# Antibody mutations against an SbtR-like domain

The target is Transcriptional regulator SbtR-like C-terminal domain-containing protein, from Actinomycetes.

Target sequence: MVESGIDAVAEAGPALGGSLPPGEALDRWIQRFAELLGTKRGLASALHSGDPAFAGLPDYFTSRLGPALEALLDAARADGAVRGDVDAEEVLHAITVLCRPVPGRGPEYNRRVVGVFVDGLRTRR

Starting Fv, numbered sequentially along its heavy (HC) and light (LC) chains: VH: DVQLQESGPSLVKPSQTLSLTCSVTGDSITNERWSWIRKFPGNRLEYMGYVSAGGRTYYNPSLKSRISITRDTSKNQYYLDLNSVTTEDTATYYCANLDRGYWGQGTLVTVSA VL: DIVLTQSPATLSVTPGNSVSLSCRASQSVYNFLHWYQQKSHESPRLLIKYAKKLESGIPSRFSGSGSGTDFTLSINSVETEDFGMYFCQQSLQKPYTFGGGTKLEIK

Co-folded model of the target and the binder:
Amino acid sequence: MVESGIDAVAEAGPALGGSLPPGEALDRWIQRFAELLGTKRGLASALHSGDPAFAGLPDYFTSRLGPALEALLDAARADGAVRGDVDAEEVLHAITVLCRPVPGRGPEYNRRVVGVFVDGLRTRR
Amino acid sequence: DVQLQESGPSLVKPSQTLSLTCSVTGDSITNERWSWIRKFPGNRLEYMGYVSAGGRTYYNPSLKSRISITRDTSKNQYYLDLNSVTTEDTATYYCANLDRGYWGQGTLVTVSA
Amino acid sequence: DIVLTQSPATLSVTPGNSVSLSCRASQSVYNFLHWYQQKSHESPRLLIKYAKKLESGIPSRFSGSGSGTDFTLSINSVETEDFGMYFCQQSLQKPYTFGGGTKLEIK
């Protein structure tokens, strides 16, 4: 179930890239990625826990979502929509950290902070 | 006006390390991703790997045990080392920024005894 | 690895006529397909990125079409400067791969 959610988000990346302007495709994809992490409440924490019960999950997560994000980020950079000095690995890591549950806050808080991060990726010049 | 220029030896002996430098002008190498590509006799192109804006590397699995890509941000240069070369490594080597479509002029490296 | 198969291997054309070059991928690359031109003793020159987007400074007689597995580079009214090698390249899956090329030559 968790792996099929990861796969669905991964597969959505190239499809969005083929149908939307690159900056918009990246934004839409990151929102779906954040939704996955919010819907699977323990997923972000499990990815960082080191718990043997989840030993294969970080590699599976990275191997599926990393390439999708990289393709979208590459297209957005090539189009001038986002800054060139941020790697896909950095974005993937940042989103997973920002989506960890915060005591006393709901998923709307995480969504807002992810939104600020995504705004920071955009080229304004 | 981003420009890339490869430099290094044109002849390398088998079993040695092929070492090339790419000098980049007109932009900082910390702003983008920089690649090495080679073209074999017969016009076959092979993607070798990159160094990212953040300094992380990717290597083609076909070369992973032999390839190293490094950079010196103070010189705005990045480097290719290919270990244990054979005559099959004879090719024209290009440095490139594939996101922008910038390529160096290419440098022919011949591996011969 | 994603294999890109270009056809024909060689295409002879009289200047003024139009041509189409084919690139077929072994699996879908969506629109993550790019076209390069390479003339003798020159480096590759990006013509088309993301299947259809004409690169700045490239003449409008060049155009790209297709998605998924089948892609076409079209050159309307070929000029003498257009002769040379043409390669497709995919950027969906690492390692990135190139097609074997099509040589465009004067008939």

Every structure and binding outcome described here is a computational prediction, not a measurement.

## HC CDR-H2 and the target loop

The first mutant changes G to H at HC position 54, where the glycine only grazes target E90. It is inferior to the parent sequence by the score and is set aside. The histidine rests against target D85 and hydrogen bonds to its backbone, so the contacts alone do not explain the setback. A bulky ring may fit this turn poorly.

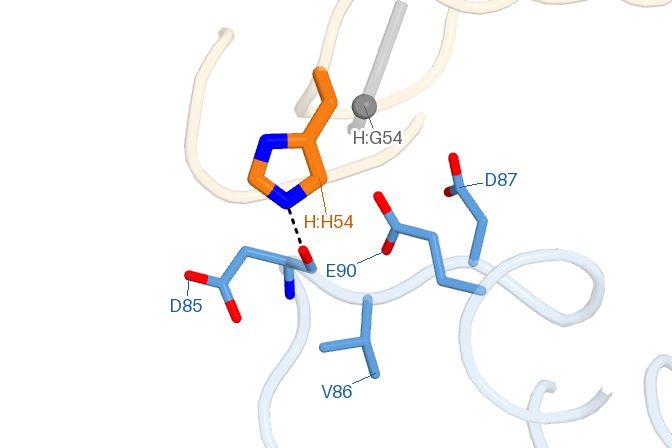
G to H at HC position 54, with the old residue in gray, the new in orange, and target D85, V86, D87 and E90 in blue. Here and below, any dashes link polar atoms that lie close in one sampled model; the text follows the consensus of the predictions, so the two can differ.

## The LC loops around target P14

In CDR-L1, F32 lies against target P14 and A71. Changing F to I at LC position 32 puts the mutant far behind in the prediction. No reliable binding arrangement emerges. A branched side chain probably cannot replace a flat ring against these small, nonpolar helix residues.

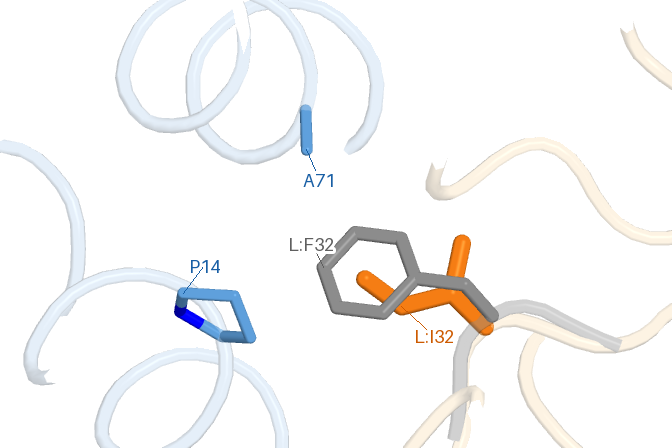
F to I at LC position 32, laid onto the earlier design's pose, with target P14 and A71.

L92 in CDR-L3 also leans on target P14. With L to F at LC position 92, the design is greatly inferior by the score. Its placement on the target is uncertain, perhaps because the ring needs more room than the leucine site offers.

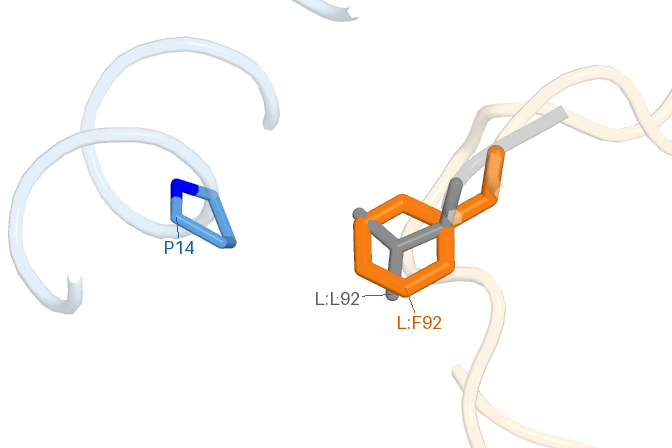
L to F at LC position 92, with target P14.

The next mutation is N to D at LC position 31, whose asparagine hydrogen bonds to the backbone of target G17 and sits against G18. This mutant comes out far behind, with no dependable model of the complex. Aspartate has the same shape but cannot donate a side-chain hydrogen bond, which may be what the target backbone requires.

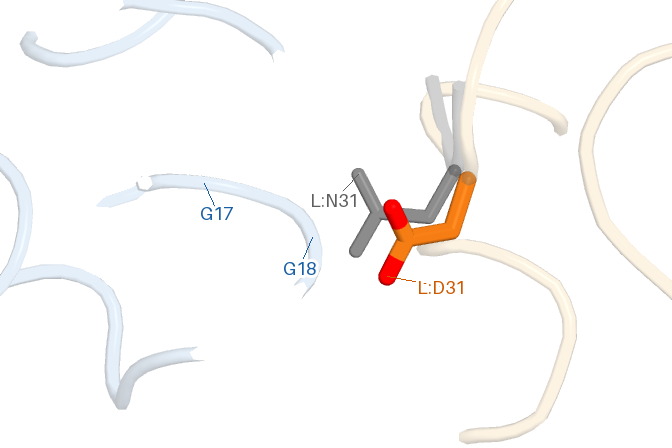
N to D at LC position 31, with target G17 and G18.

N to K at LC position 31 replaces the same contacts with target G17 and G18. The prediction puts it well behind, again without settling on a binding mode. Since both charges fare badly, this glycine-rich surface seems to prefer a short, neutral amide.

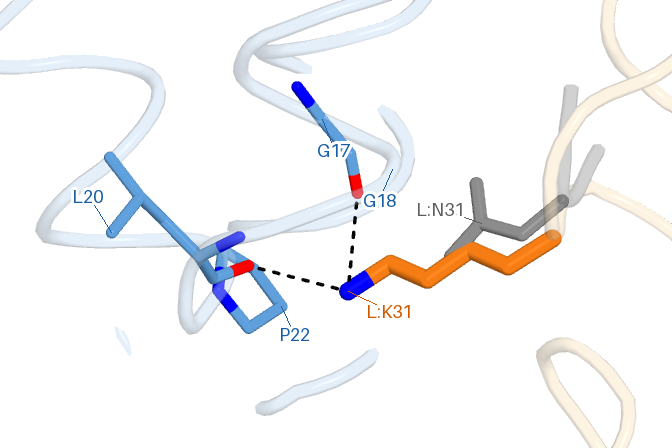
N to K at LC position 31, with target G17, G18, L20 and P22.

## HC CDR-H2 and CDR-H3

HC S52 hydrogen bonds to D87 in the target loop. The mutant with S to Y at position 52 is far inferior by the score and cannot be placed with confidence. Tyrosine keeps a hydroxyl but holds it much farther out, likely overshooting the aspartate and crowding the loop.

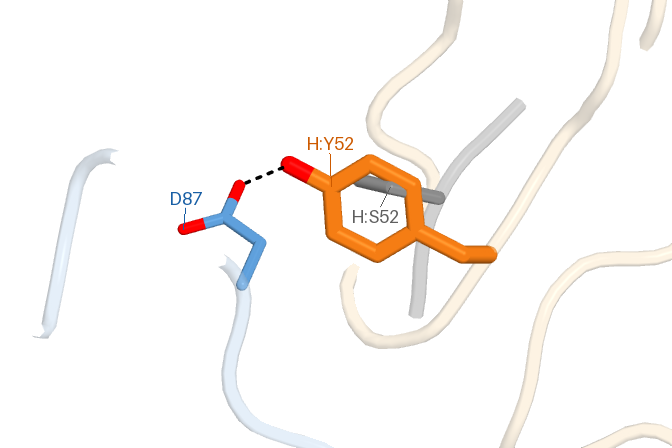
S to Y at HC position 52, with target D87.

In CDR-H3, D99 forms a salt bridge with target R77 but also sits near the negative target D74. Changing D to P at HC position 99 comes out ahead, and this mutant becomes the parent sequence. Proline makes only glancing contact with target D74 and A78. Relief of the repulsion plausibly outweighs the lost salt bridge, and proline may also stiffen the loop.

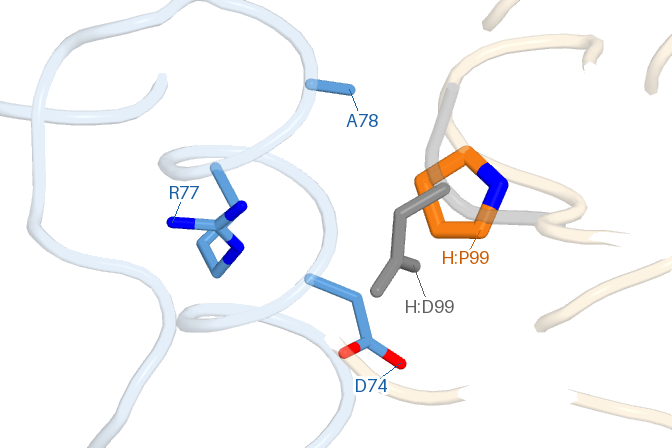
D to P at HC position 99, with target D74, R77 and A78.

## CDR-L1 and CDR-H1

F to M at LC position 32 replaces the ring that covers target P14 and A71. By the score, the result is much inferior to the parent sequence. No trustworthy complex is modelled. Methionine is hydrophobic, like isoleucine, so greasiness alone appears insufficient here.

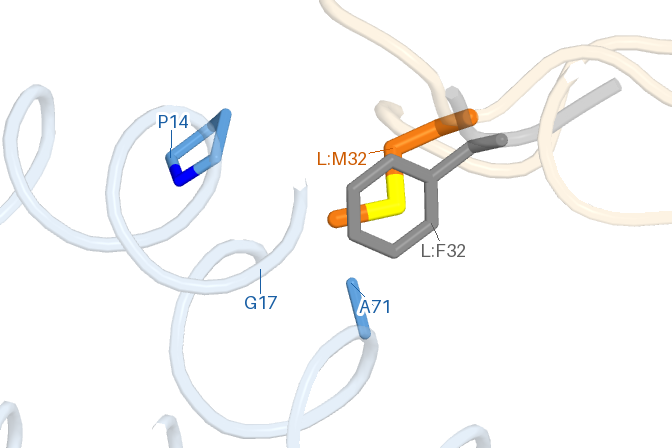
F to M at LC position 32, with target P14, G17 and A71.

HC E32 in CDR-H1 just brushes target R77 and G84. The mutant with E to N at position 32 is superior by the score and takes over as the parent sequence. The asparagine hydrogen bonds to target R77, and its backbone pairs with that of target G84. The shorter, neutral side chain may let CDR-H1 settle closer.

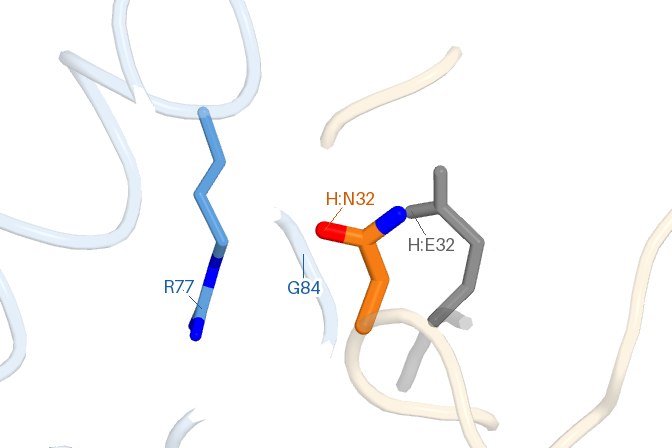
E to N at HC position 32, with target R77 and G84.

## The HC around target E70, D74 and R77

HC Y50 in CDR-H2 hydrogen bonds to target E70. With Y to K at position 50, the design falls behind in the prediction and is dropped. Lysine forms a salt bridge with E70, and LC Y50 gains a hydrogen bond to the target A75 backbone. However, HC N32 loses both its hydrogen bonds, while HC R33 moves away from the like charge of target R77. The shift in CDR-H1 may cost more than another positive partner for E70 provides.

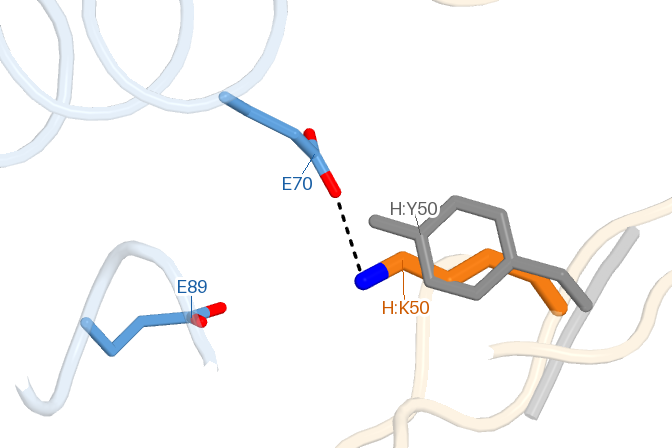
Y to K at HC position 50, with target E70 and E89.

HC R100 in CDR-H3 initially bonded to the backbone of target R77, but has no persistent target contact in the current parent sequence. R to L at position 100 comes out ahead and is carried forward. Leucine makes no lasting contact either, so the interface offers no direct explanation. An effect on loop shape or local charge is possible.

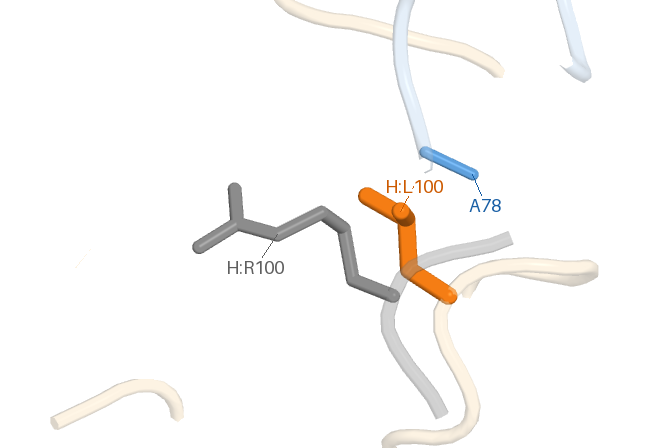
R to L at HC position 100, with target A78.

HC R33 lies against target E70 and forms salt bridges with E70 and D74, but is close to the positive target R77. Changing R to K at position 33 proves superior by the score, giving a new parent sequence. Lysine keeps the packing and both bridges without approaching R77. That target arginine now also packs with HC N32 and hydrogen bonds to the HC L98 backbone, while LC K49 bonds to the target A78 backbone. The smaller charged group likely serves the acids with less repulsion from their neighbor.

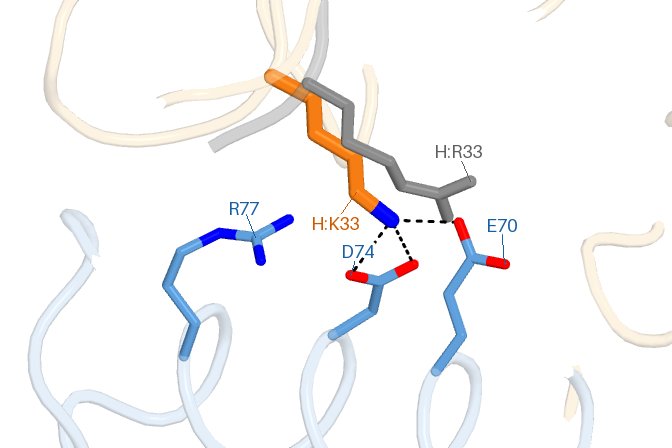
R to K at HC position 33, with target E70, D74 and R77.

## CDR-L1, CDR-H1 and CDR-H2

F to Y at LC position 32 adds a hydroxyl to the ring lying on target P14 and A71. The mutant is roughly level in the prediction, so the parent sequence stays. Tyrosine retains only the A71 contact, HC L98 loses its bond to target R77, and HC K33 comes near R77. Set beside isoleucine and methionine, this suggests that the aromatic ring is what matters.

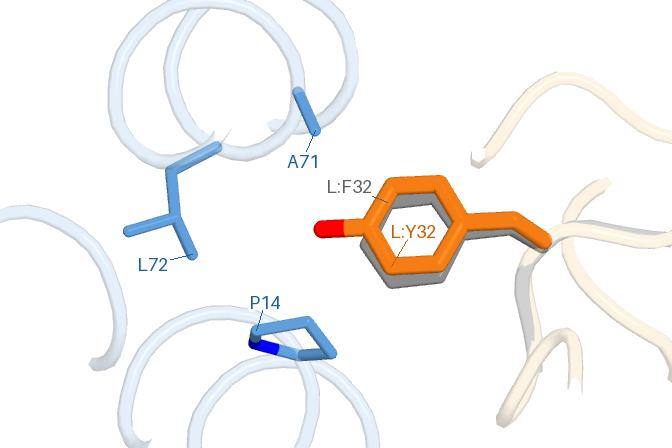
F to Y at LC position 32, with target P14, A71 and L72.

N to E at HC position 32 restores the starting residue, replacing an asparagine that packs with target R77 and hydrogen bonds to R77 and G84. The score shows little difference, and N32 is retained. Glutamate only skims those two residues, and HC K33 again nears R77. Asparagine's earlier advantage thus seems to depend on context, possibly on the later mutations at HC positions 33 and 100.

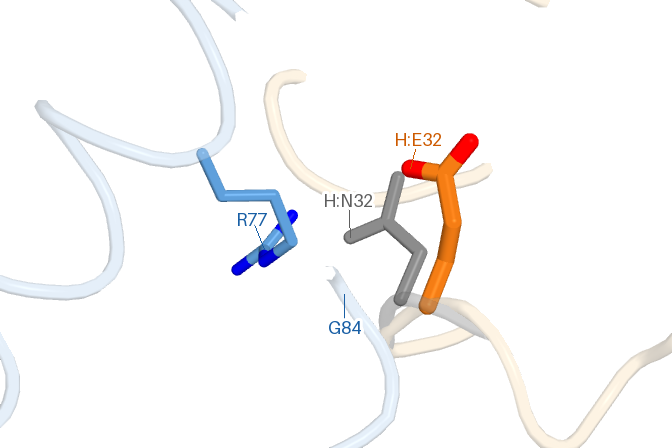
N to E at HC position 32, with target R77 and G84.

The backbone of HC G54 now hydrogen bonds to target D87. G to S at position 54 comes out about even with the parent sequence and is not adopted. Serine keeps that bond and adds one from its side chain, without evident benefit. Together with the histidine mutant, this suggests the turn tolerates a small residue more readily than a large one.

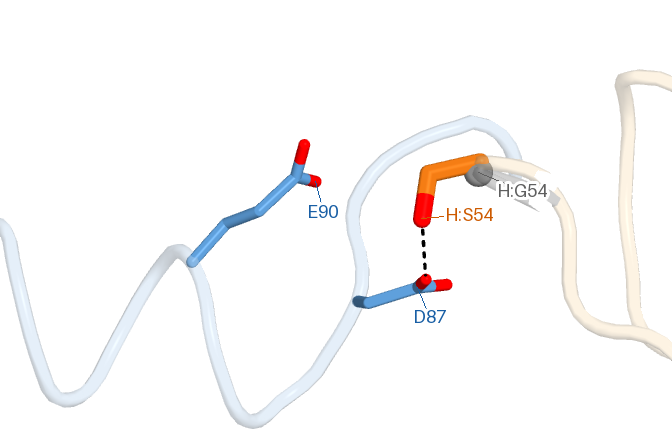
G to S at HC position 54, with target D87 and E90.

## What the target wants from a binder

The best design carries four HC mutations: E to N at position 32, R to K at 33, D to P at 99 and R to L at 100. It comes out far ahead of the starting design in the prediction, with a confidently modelled interface.

Final sequence: VH: DVQLQESGPSLVKPSQTLSLTCSVTGDSITNNKWSWIRKFPGNRLEYMGYVSAGGRTYYNPSLKSRISITRDTSKNQYYLDLNSVTTEDTATYYCANLPLGYWGQGTLVTVSA VL: DIVLTQSPATLSVTPGNSVSLSCRASQSVYNFLHWYQQKSHESPRLLIKYAKKLESGIPSRFSGSGSGTDFTLSINSVETEDFGMYFCQQSLQKPYTFGGGTKLEIK

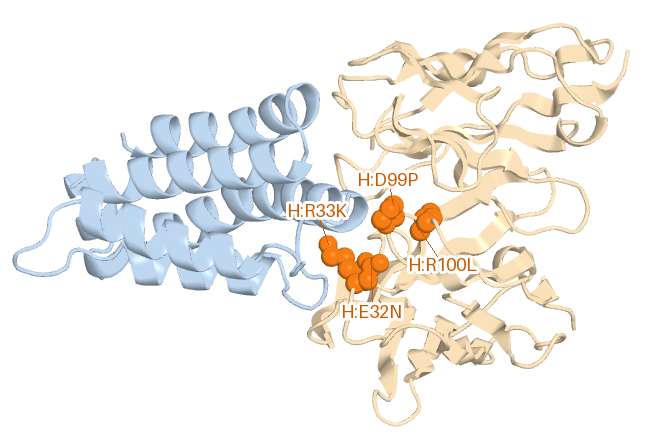
The final complex, with the target pale blue, the binder pale orange and the side chains that differ from the start as orange spheres.

On the nonpolar patch around target P14 and A71, the predictions favor an aromatic ring at LC 32 and leucine at LC 92, with neutral asparagine at LC 31 facing the G17 backbone. Non-aromatic replacements at 32, a ring at 92 and either charge at 31 all carry large predicted penalties.

Along the helix bearing target E70, D74 and R77, they favor charge placed precisely: lysine at HC 33 for the two acids, tyrosine rather than another lysine at HC 50, and proline rather than an acid at HC 99. The untested LC K94 and K53 add salt bridges to target E70 and D79. Leucine is preferred to arginine at HC 100 despite making no steady contact, while HC 32 accepts asparagine or glutamate in the final background.

At the target loop from G84 to D87, the predictions favor small residues that can hydrogen bond: serine at HC 52 and glycine or serine at HC 54. Bulky rings there are best avoided, even when they add contacts.